# Mutating an antibody Fv against a family 2 glycosyltransferase

The target is a glycosyltransferase family 2 protein from Bacillota, possibly a single domain of it. The site spans helices and loops rich in charged side chains.

Target sequence: MSENKEPLVTTVITTYKRKPEIVKRALDSIVGQTYDNIEIFVVNDCPTDKKLIEDLKNMIASSSGDRTVHYIVVEKNGGACRARNIALEKAKGKYFACLDDDDEWLPKKIELQVRALEEHPDAVIAYCNAVIRYADIGKETVRFNKKTK

Starting Fv: VH: DVQLQESGPSLVKPSQTLSLTCSVTGDSVTSRLWSWIRKFPGNRLEYMGYVSPSGSTYYNPSLKSRISITRDTSKNQYYLDLNSVTTEDTATYYCANGALRYWGQGTLVTVSA VL: DIVLTQSPATLSVTPGNSVSLSCRASQSVGGVLHWYQQKSHESPRLLIKAVKYLQSGIPSRFSGSGSGTDFTLSINSVETEDFGMYFCQQSSEDSDTFGGGTKLEIK

In silico complex, binder last:
Amino acid sequence: MSENKEPLVTTVITTYKRKPEIVKRALDSIVGQTYDNIEIFVVNDCPTDKKLIEDLKNMIASSSGDRTVHYIVVEKNGGACRARNIALEKAKGKYFACLDDDDEWLPKKIELQVRALEEHPDAVIAYCNAVIRYADIGKETVRFNKKTK
Amino acid sequence: DVQLQESGPSLVKPSQTLSLTCSVTGDSVTSRLWSWIRKFPGNRLEYMGYVSPSGSTYYNPSLKSRISITRDTSKNQYYLDLNSVTTEDTATYYCANGALRYWGQGTLVTVSA
Amino acid sequence: DIVLTQSPATLSVTPGNSVSLSCRASQSVGGVLHWYQQKSHESPRLLIKAVKYLQSGIPSRFSGSGSGTDFTLSINSVETEDFGMYFCQQSSEDSDTFGGGTKLEIK
């Protein structure tokens, strides 16, 4: 097998009018994951607060380590589901996981959940807390199925 | 890229505290899990614990009353303190990142009267 | 704690032959099992992550397999640089533990 063939996991933090240090805690918990093959999106749903936009940009630059972090500022406020869909449309990962901007993941979360999903593909939705059921966000479920299939 | 180097005493007397430093270059001590592992004579490896980006710690239950892992972000270093050592704590001590991909060269610590 | 039992403790092999190293867990590790090589006077080197994912710079003659409690590291056509210690390691919600190691030596 060639190197680093672990599935890519796309992770997203959506944020709206949140202090940068709170978002930093969430970001640090993804950057510090034991799983290597992660891309990270931070989607700022507040296009009108120029100071917050800049403060988040600076925090992300200082906190990303060797991870690739994509910072997106939406054009118009549309809520968390719409912000997640923006990341999903750009996502390259086999799996997609969402983290609330005021929450954090345990260090082994992605590693353990990806392993469970790889061993039990018919249980994908049941193991991913960040995956919202189709009935709640139909677009996200459809795009997730395209990425996983 | 990422490099780790252990430093500290090679000889510690029983009942004292074993204190080691890991210097990290090529990454921030606040951006990853950073771990301590030791290898006993006879090649047995033991995972000792980590410090997370948030500063939270995990300690192996066999050590948790004696172990402390801390860090200094200004020096980009993290530390191991192991209290009340005995000769059974003689081992080569390694620092490593959370994925255990980057390891220090290891430092032998002998506990002897 | 999850106990990892590696067998054999020592494996003697003539270069060019193939070998398999066993790691058996006392309970299921959910497939989060890693393999390391350690040569004399060196630090451990990650070979295979999560059962089967070969790491950068590791020759393709190395492979990993297994699930549940039984895991195997295979080396096809052993080369002289492959001699040394091999360790398995599990990472679970509750613990991180290593196996006792298998020494691979020249026959």

All structures and outcomes here were computed, and none was tested experimentally. Numbering is sequential along each chain. Antibody residues are marked heavy or light, and unmarked residues belong to the target.

## Heavy Ser31Gly + light Val32Asn

Heavy Ser31 in CDR-H1 grazed the target's Val31, Gly32 and Gly65, while light Val32 in CDR-L1 rested against Glu111, Leu112 and Arg115. After both mutations, predicted affinity was higher, and this mutant became the working design.

Light Asn32 hydrogen-bonded to Arg115, although light Lys49 lost its salt bridge to Glu6. An amide may suit this charged helix better than valine, but neither mutation was tested alone.

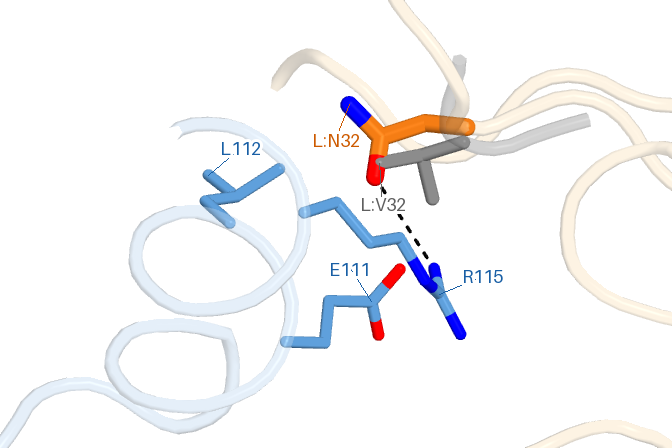
Light Val32Asn beside Glu111, Leu112 and Arg115, with the old side chain gray, the new one orange and target residues blue. Here and below, any dashes link polar atoms that lie close in one sampled model; only those that persist from model to model count as bonds in the text.

## Heavy Ser52Thr

Heavy Ser52 in CDR-H2 had no consistent target contact. Predicted binding with threonine improved, and the mutation was kept.

Threonine brushed Pro107, and light Tyr53 gained a hydrogen bond to Glu118. The added methyl group may help cover the proline ring.

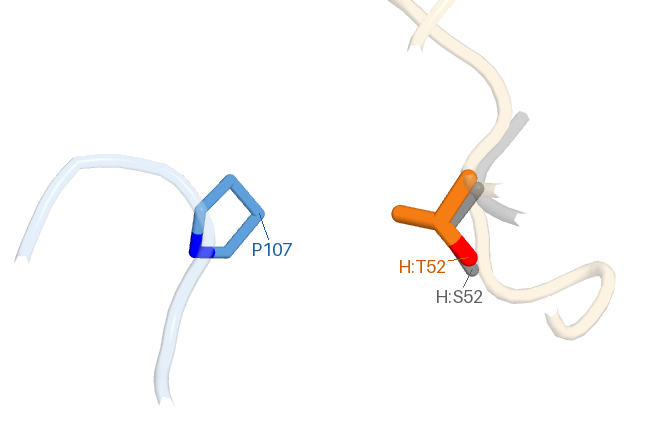
Heavy Ser52Thr near target Pro107.

## Light Gly31Lys

Light Gly31 in CDR-L1 hydrogen-bonded to Glu119 through its backbone. Lysine was a predicted regression from the working design and was dropped.

It kept that bond and lay against Glu119 without forming a salt bridge, while light Tyr53 lost its bond to Glu118. Opposite charge alone was apparently insufficient.

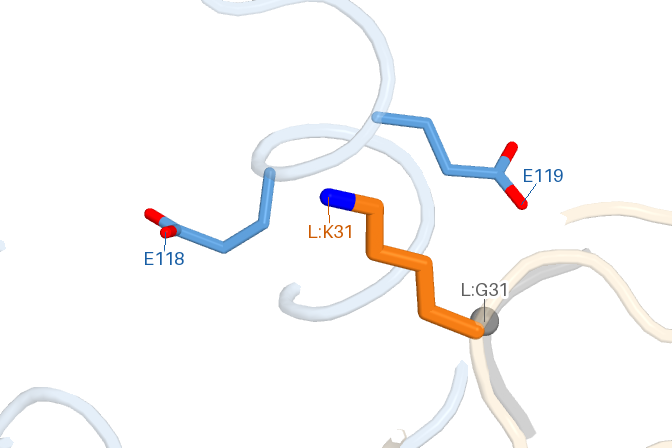
Light Gly31Lys near target Glu118 and Glu119.

## Heavy Gly31Glu

Heavy Gly31 lightly touched the target's Val31, Gly65 and Asp66. After mutation to glutamate, predicted affinity was far lower, so glycine stayed.

The antibody could not be placed reliably. A long acidic side chain may be crowded here or repelled by Asp66.

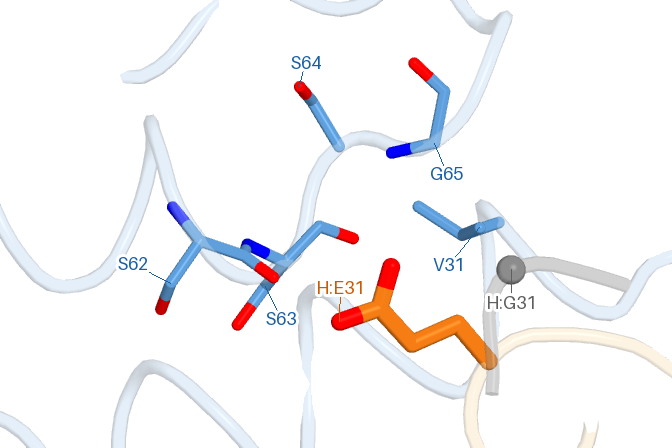
Heavy Gly31Glu with target Val31 and Ser62 through Gly65.

## Heavy Thr52Ser + heavy Pro53Ser + light Asp94Ser

In CDR-H2, heavy Thr52 brushed Pro107 and heavy Pro53 sat against Asp28, Val31 and Gly32. Light Asp94 in CDR-L3 grazed Lys108. Modelled binding with the three serines worsened sharply, and they were discarded.

The binding orientation became uncertain. Undoing the helpful threonine probably contributed, and losing proline's rigid ring may have compounded the damage.

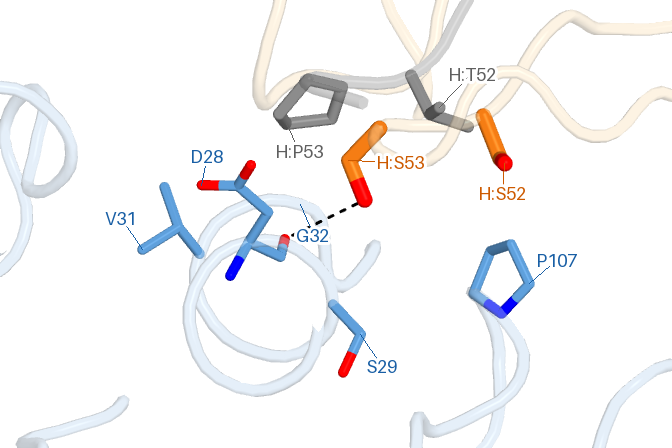
Heavy Thr52Ser + heavy Pro53Ser with target Asp28, Val31, Gly32 and Pro107.

## Heavy Gly98Tyr + light Gly30Asp

Heavy Gly98 in CDR-H3 just reached Thr34, as light Gly30 in CDR-L1 did Glu119. The pair was a large predicted regression and was rejected.

Tyrosine pressed against Thr34, Pro107 and Lys108, but the antibody shifted and heavy Arg32 lost a salt bridge to Asp36. The new aspartate sat near Glu119. Crowding, charge repulsion or both could be responsible.

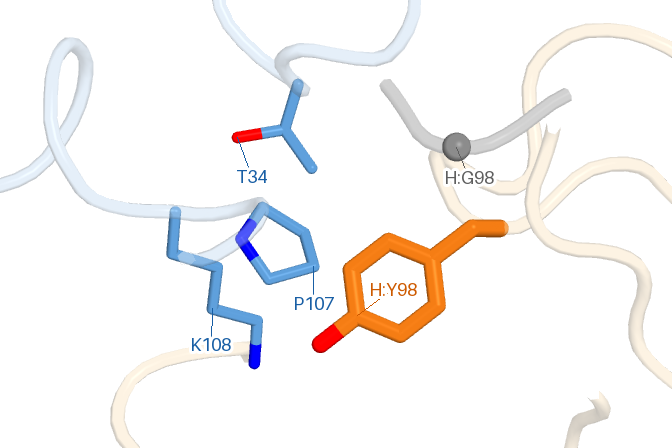
Heavy Gly98Tyr with target Thr34, Pro107 and Lys108.

## Heavy Leu33Ile + heavy Tyr50Leu + light Ala50Pro

Heavy Leu33 and heavy Tyr50 covered Pro107, while light Ala50 in CDR-L2 contacted Glu6 and Arg115. After these mutations, computed affinity was much lower, and none was kept.

No dependable complex emerged. Reshaping the cover over Pro107 may have loosened it, or proline may have strained CDR-L2.

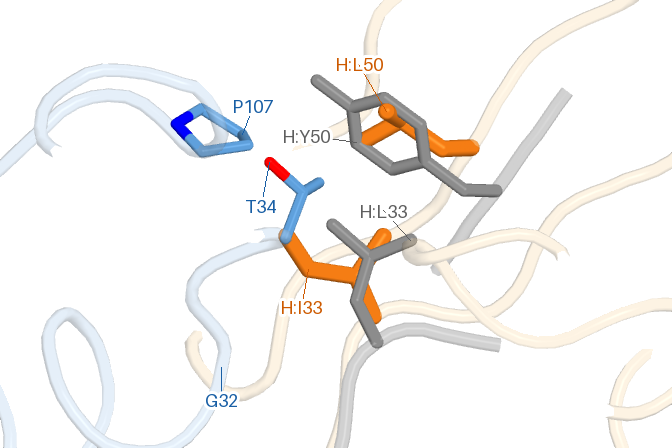
Heavy Leu33Ile + heavy Tyr50Leu with target Gly32, Thr34 and Pro107.

## Heavy Gly98Ala + light Gly31Thr + light Tyr53Leu

Heavy Gly98 grazed Thr34, and the light Gly31 backbone bonded to Glu119. Light Tyr53 in CDR-L2 lay along Asn4, Lys5 and Glu6 and bonded to Glu118. Predicted binding with this mutant worsened greatly, so it was set aside.

Its geometry was too uncertain to interpret. Replacing either glycine or removing the aromatic ring could have mattered.

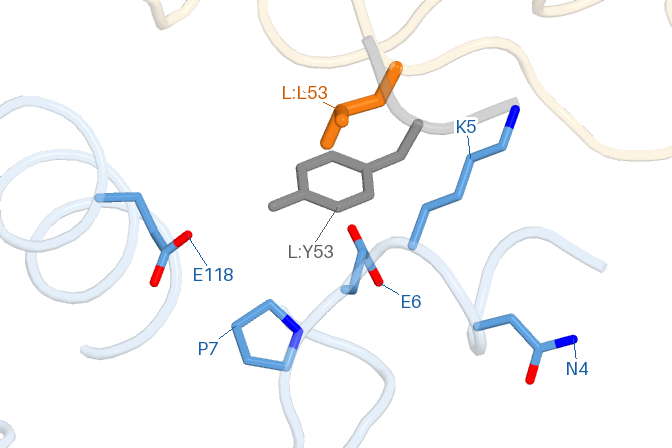
Light Tyr53Leu with target Asn4 through Pro7 and Glu118.

## Light Ser56Ala + light Asp94Gly

Light Ser56 in CDR-L2 had no stable contact, and light Asp94 skimmed Lys108. The mutant was a predicted step back and was dropped.

Alanine stayed clear of the target. Glycine gained a backbone hydrogen bond to Lys108 as light Glu93 lost its own. Removing negative charge near that lysine may have weakened the attraction.

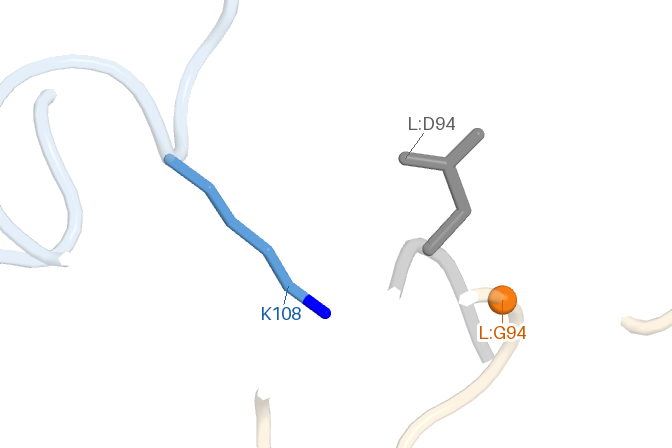
Light Asp94Gly near target Lys108.

## Heavy Ala99Ser

Heavy Ala99 in CDR-H3 made glancing contact with Thr34 and Asp36. After mutation to serine, predicted affinity was higher, and it joined the working design.

Serine hydrogen-bonded to Asp36, and heavy Leu33 settled against Gly32. A hydroxyl probably gave the carboxylate a partner while adding little bulk.

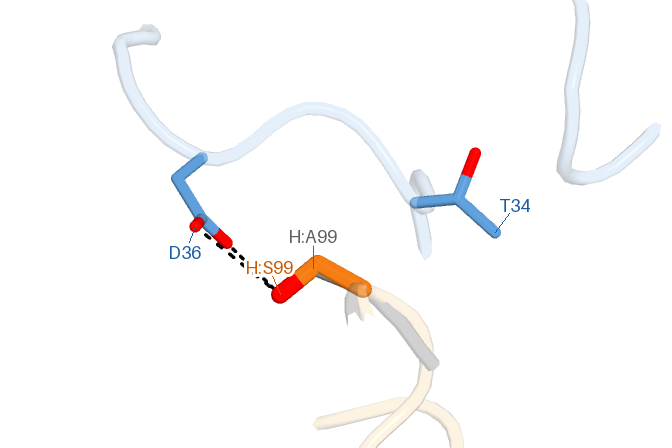
Heavy Ala99Ser near target Thr34 and Asp36.

## Light Tyr53His

Light Tyr53 rested on Asn4, Lys5 and Glu6. Computed binding with histidine worsened markedly, so tyrosine stayed.

Histidine bonded to the Asn4 backbone but no longer lay against Lys5. Tyrosine's broader surface seems to be worth more than that hydrogen bond.

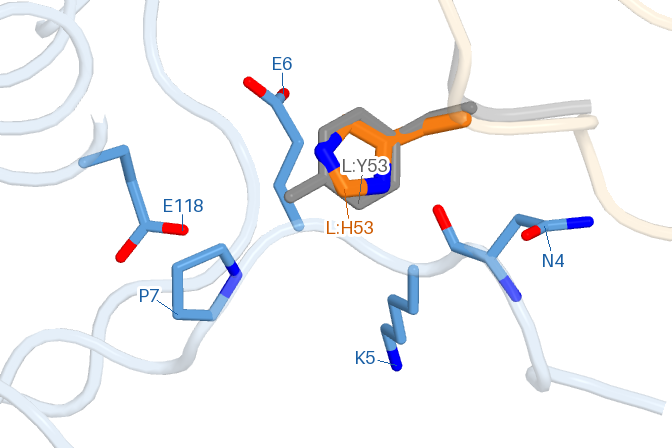
Light Tyr53His with target Asn4 through Pro7 and Glu118.

## Heavy Asp27Ser + light Ser92Thr + light Asp94Glu

Heavy Asp27 in CDR-H1 sat against the similarly charged Asp66. In CDR-L3, light Ser92 brushed Lys108 and Leu112, and light Asp94 brushed Lys108. The mutant was a predicted improvement, and all three mutations were carried forward.

Heavy Ser27 hydrogen-bonded to Asp66, which heavy Arg32 now also pressed against. The mutated light positions kept their faint contacts. Relief of repulsion is a plausible explanation, although no mutant isolated it.

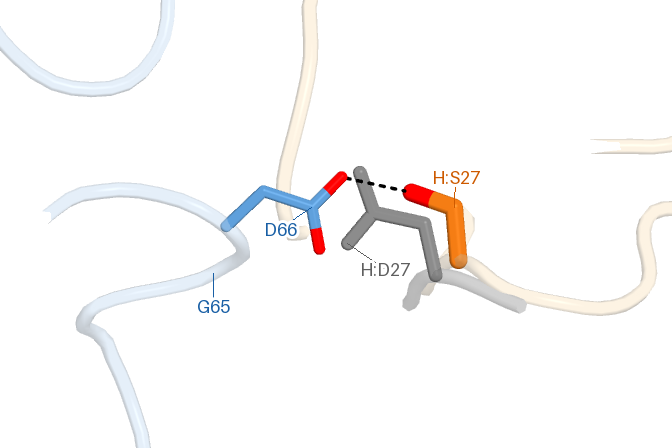
Heavy Asp27Ser near target Gly65 and Asp66.

## Light Leu54Phe

Light Leu54 in CDR-L2 scarcely reached Met1. Predicted binding with phenylalanine held, and leucine was retained.

The ring only skimmed Ser2, Glu3 and Asn4. Light Tyr53 gained contact with Pro7 while light Asn32 lost its hydrogen bond to Arg115, perhaps an even trade.

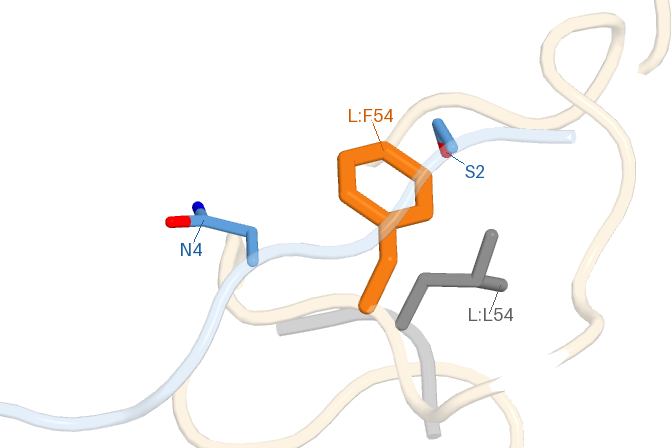
Light Leu54Phe near target Ser2 and Asn4.

## Heavy Gly98Arg

Heavy Gly98 lay just within reach of Thr34. Arginine was a severe predicted regression and was rejected.

The antibody had no well-defined placement. Together with the tyrosine and alanine mutants, this suggests that the position has little room or needs glycine's backbone freedom.

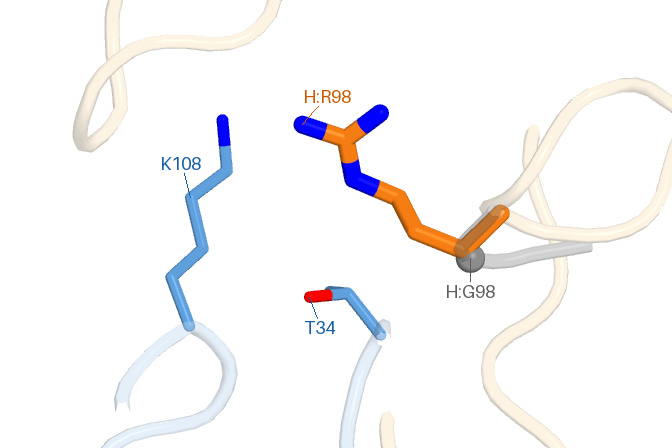
Heavy Gly98Arg with target Thr34 and Lys108.

## Light Ser91Lys + light Glu94Gln

In CDR-L3, light Ser91 hydrogen-bonded to Glu111 and, through its backbone, to Lys108, which light Glu94 grazed. After both mutations, expected affinity was lower, and neither was kept.

The new lysine formed a salt bridge with Glu111, but glutamine had no steady contact. Bonds from light Asn32 to Arg115 and light Glu93 to Lys108 disappeared, possibly outweighing the gains.

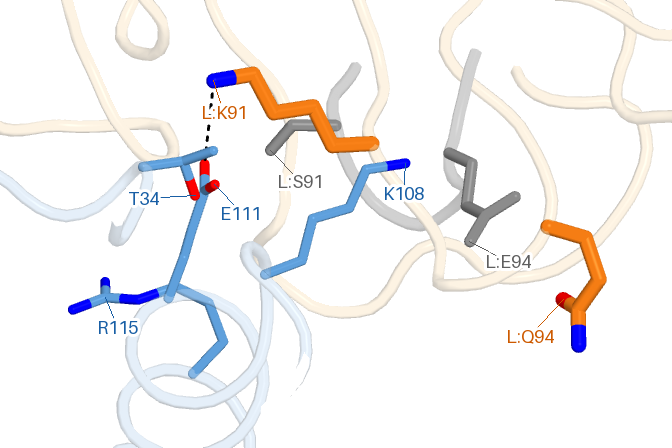
Light Ser91Lys + light Glu94Gln with target Lys108, Glu111 and Arg115.

## Heavy Arg101Leu

Heavy Arg101 in CDR-H3 formed a salt bridge with Asp36. Modelled binding with leucine stayed about level, and arginine remained.

Leucine hardly reached Asp36. The bridge appeared dispensable, perhaps because heavy Ser99 also partnered that carboxylate.

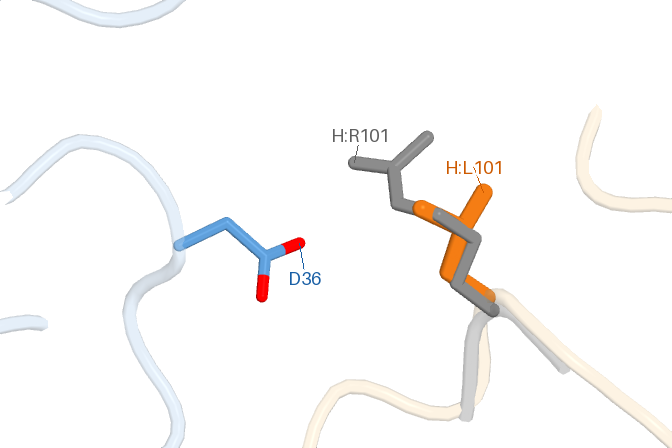
Heavy Arg101Leu near target Asp36.

## Heavy Leu33Tyr + light Asp96Gln

Heavy Leu33 in CDR-H1 nestled against Gly32 and Pro107, and light Asp96 in CDR-L3 formed a salt bridge with Lys108. The pair was a large predicted setback and was discarded.

Tyrosine kept leucine's contacts and bonded to the Trp105 backbone, but glutamine lost the salt bridge. The antibody shifted, and heavy Ser27 lost its bond to Asp66. Either added bulk or lost charge could explain the result.

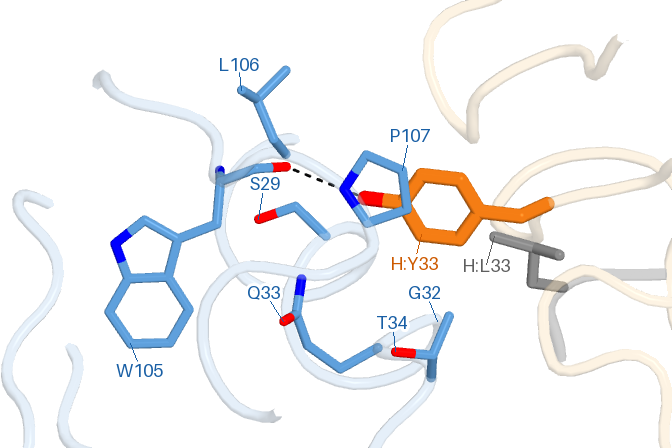
Heavy Leu33Tyr with target Gly32, Trp105 and Pro107.

## The final design

The best design combined heavy Asp27Ser + Ser31Gly + Ser52Thr + Ala99Ser with light Val32Asn + Ser92Thr + Asp94Glu. Its predicted binding was far better than the starting Fv's, with a confidently modelled interface.

Final Fv: VH: DVQLQESGPSLVKPSQTLSLTCSVTGSSVTGRLWSWIRKFPGNRLEYMGYVTPSGSTYYNPSLKSRISITRDTSKNQYYLDLNSVTTEDTATYYCANGSLRYWGQGTLVTVSA VL: DIVLTQSPATLSVTPGNSVSLSCRASQSVGGNLHWYQQKSHESPRLLIKAVKYLQSGIPSRFSGSGSGTDFTLSINSVETEDFGMYFCQQSTEESDTFGGGTKLEIK

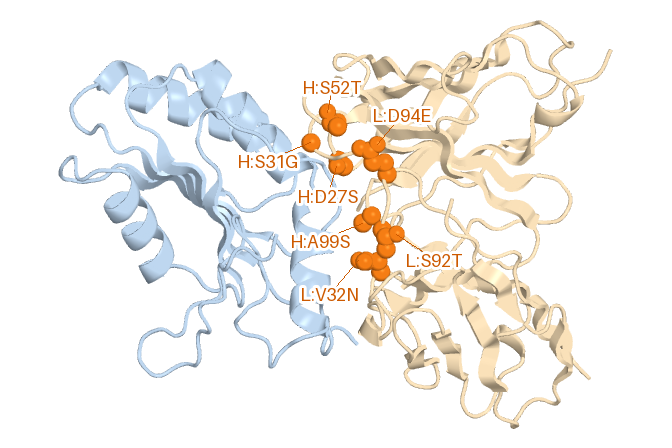
The final complex, with the target pale blue, the antibody pale orange and mutated side chains as orange spheres.

## What this target wants

The predictions favored compact polar partners for the target's charges: heavy Ser99 for Asp36, heavy Ser27 for Asp66, light Asn32 for Arg115 and light Ser91 for Glu111. Only the first was tested alone. They also favored acids near Lys108, at light positions 94 and 96, again on evidence from combined mutations.

The preferred packing came from heavy Leu33, Tyr50 and Thr52 around the target's Pro107, heavy Pro53 on the neighboring helix, and light Tyr53 along the target's N-terminal loop. Heavy position 101 and light position 54 each tolerated a substitution.

The predictions argued against acids near Asp66 and against replacing the glycines at heavy 31, heavy 98 and light 31. Mutants that gained a hydrogen bond or salt bridge while disturbing established contacts often fared worse, so each new bond is best weighed against the whole interface.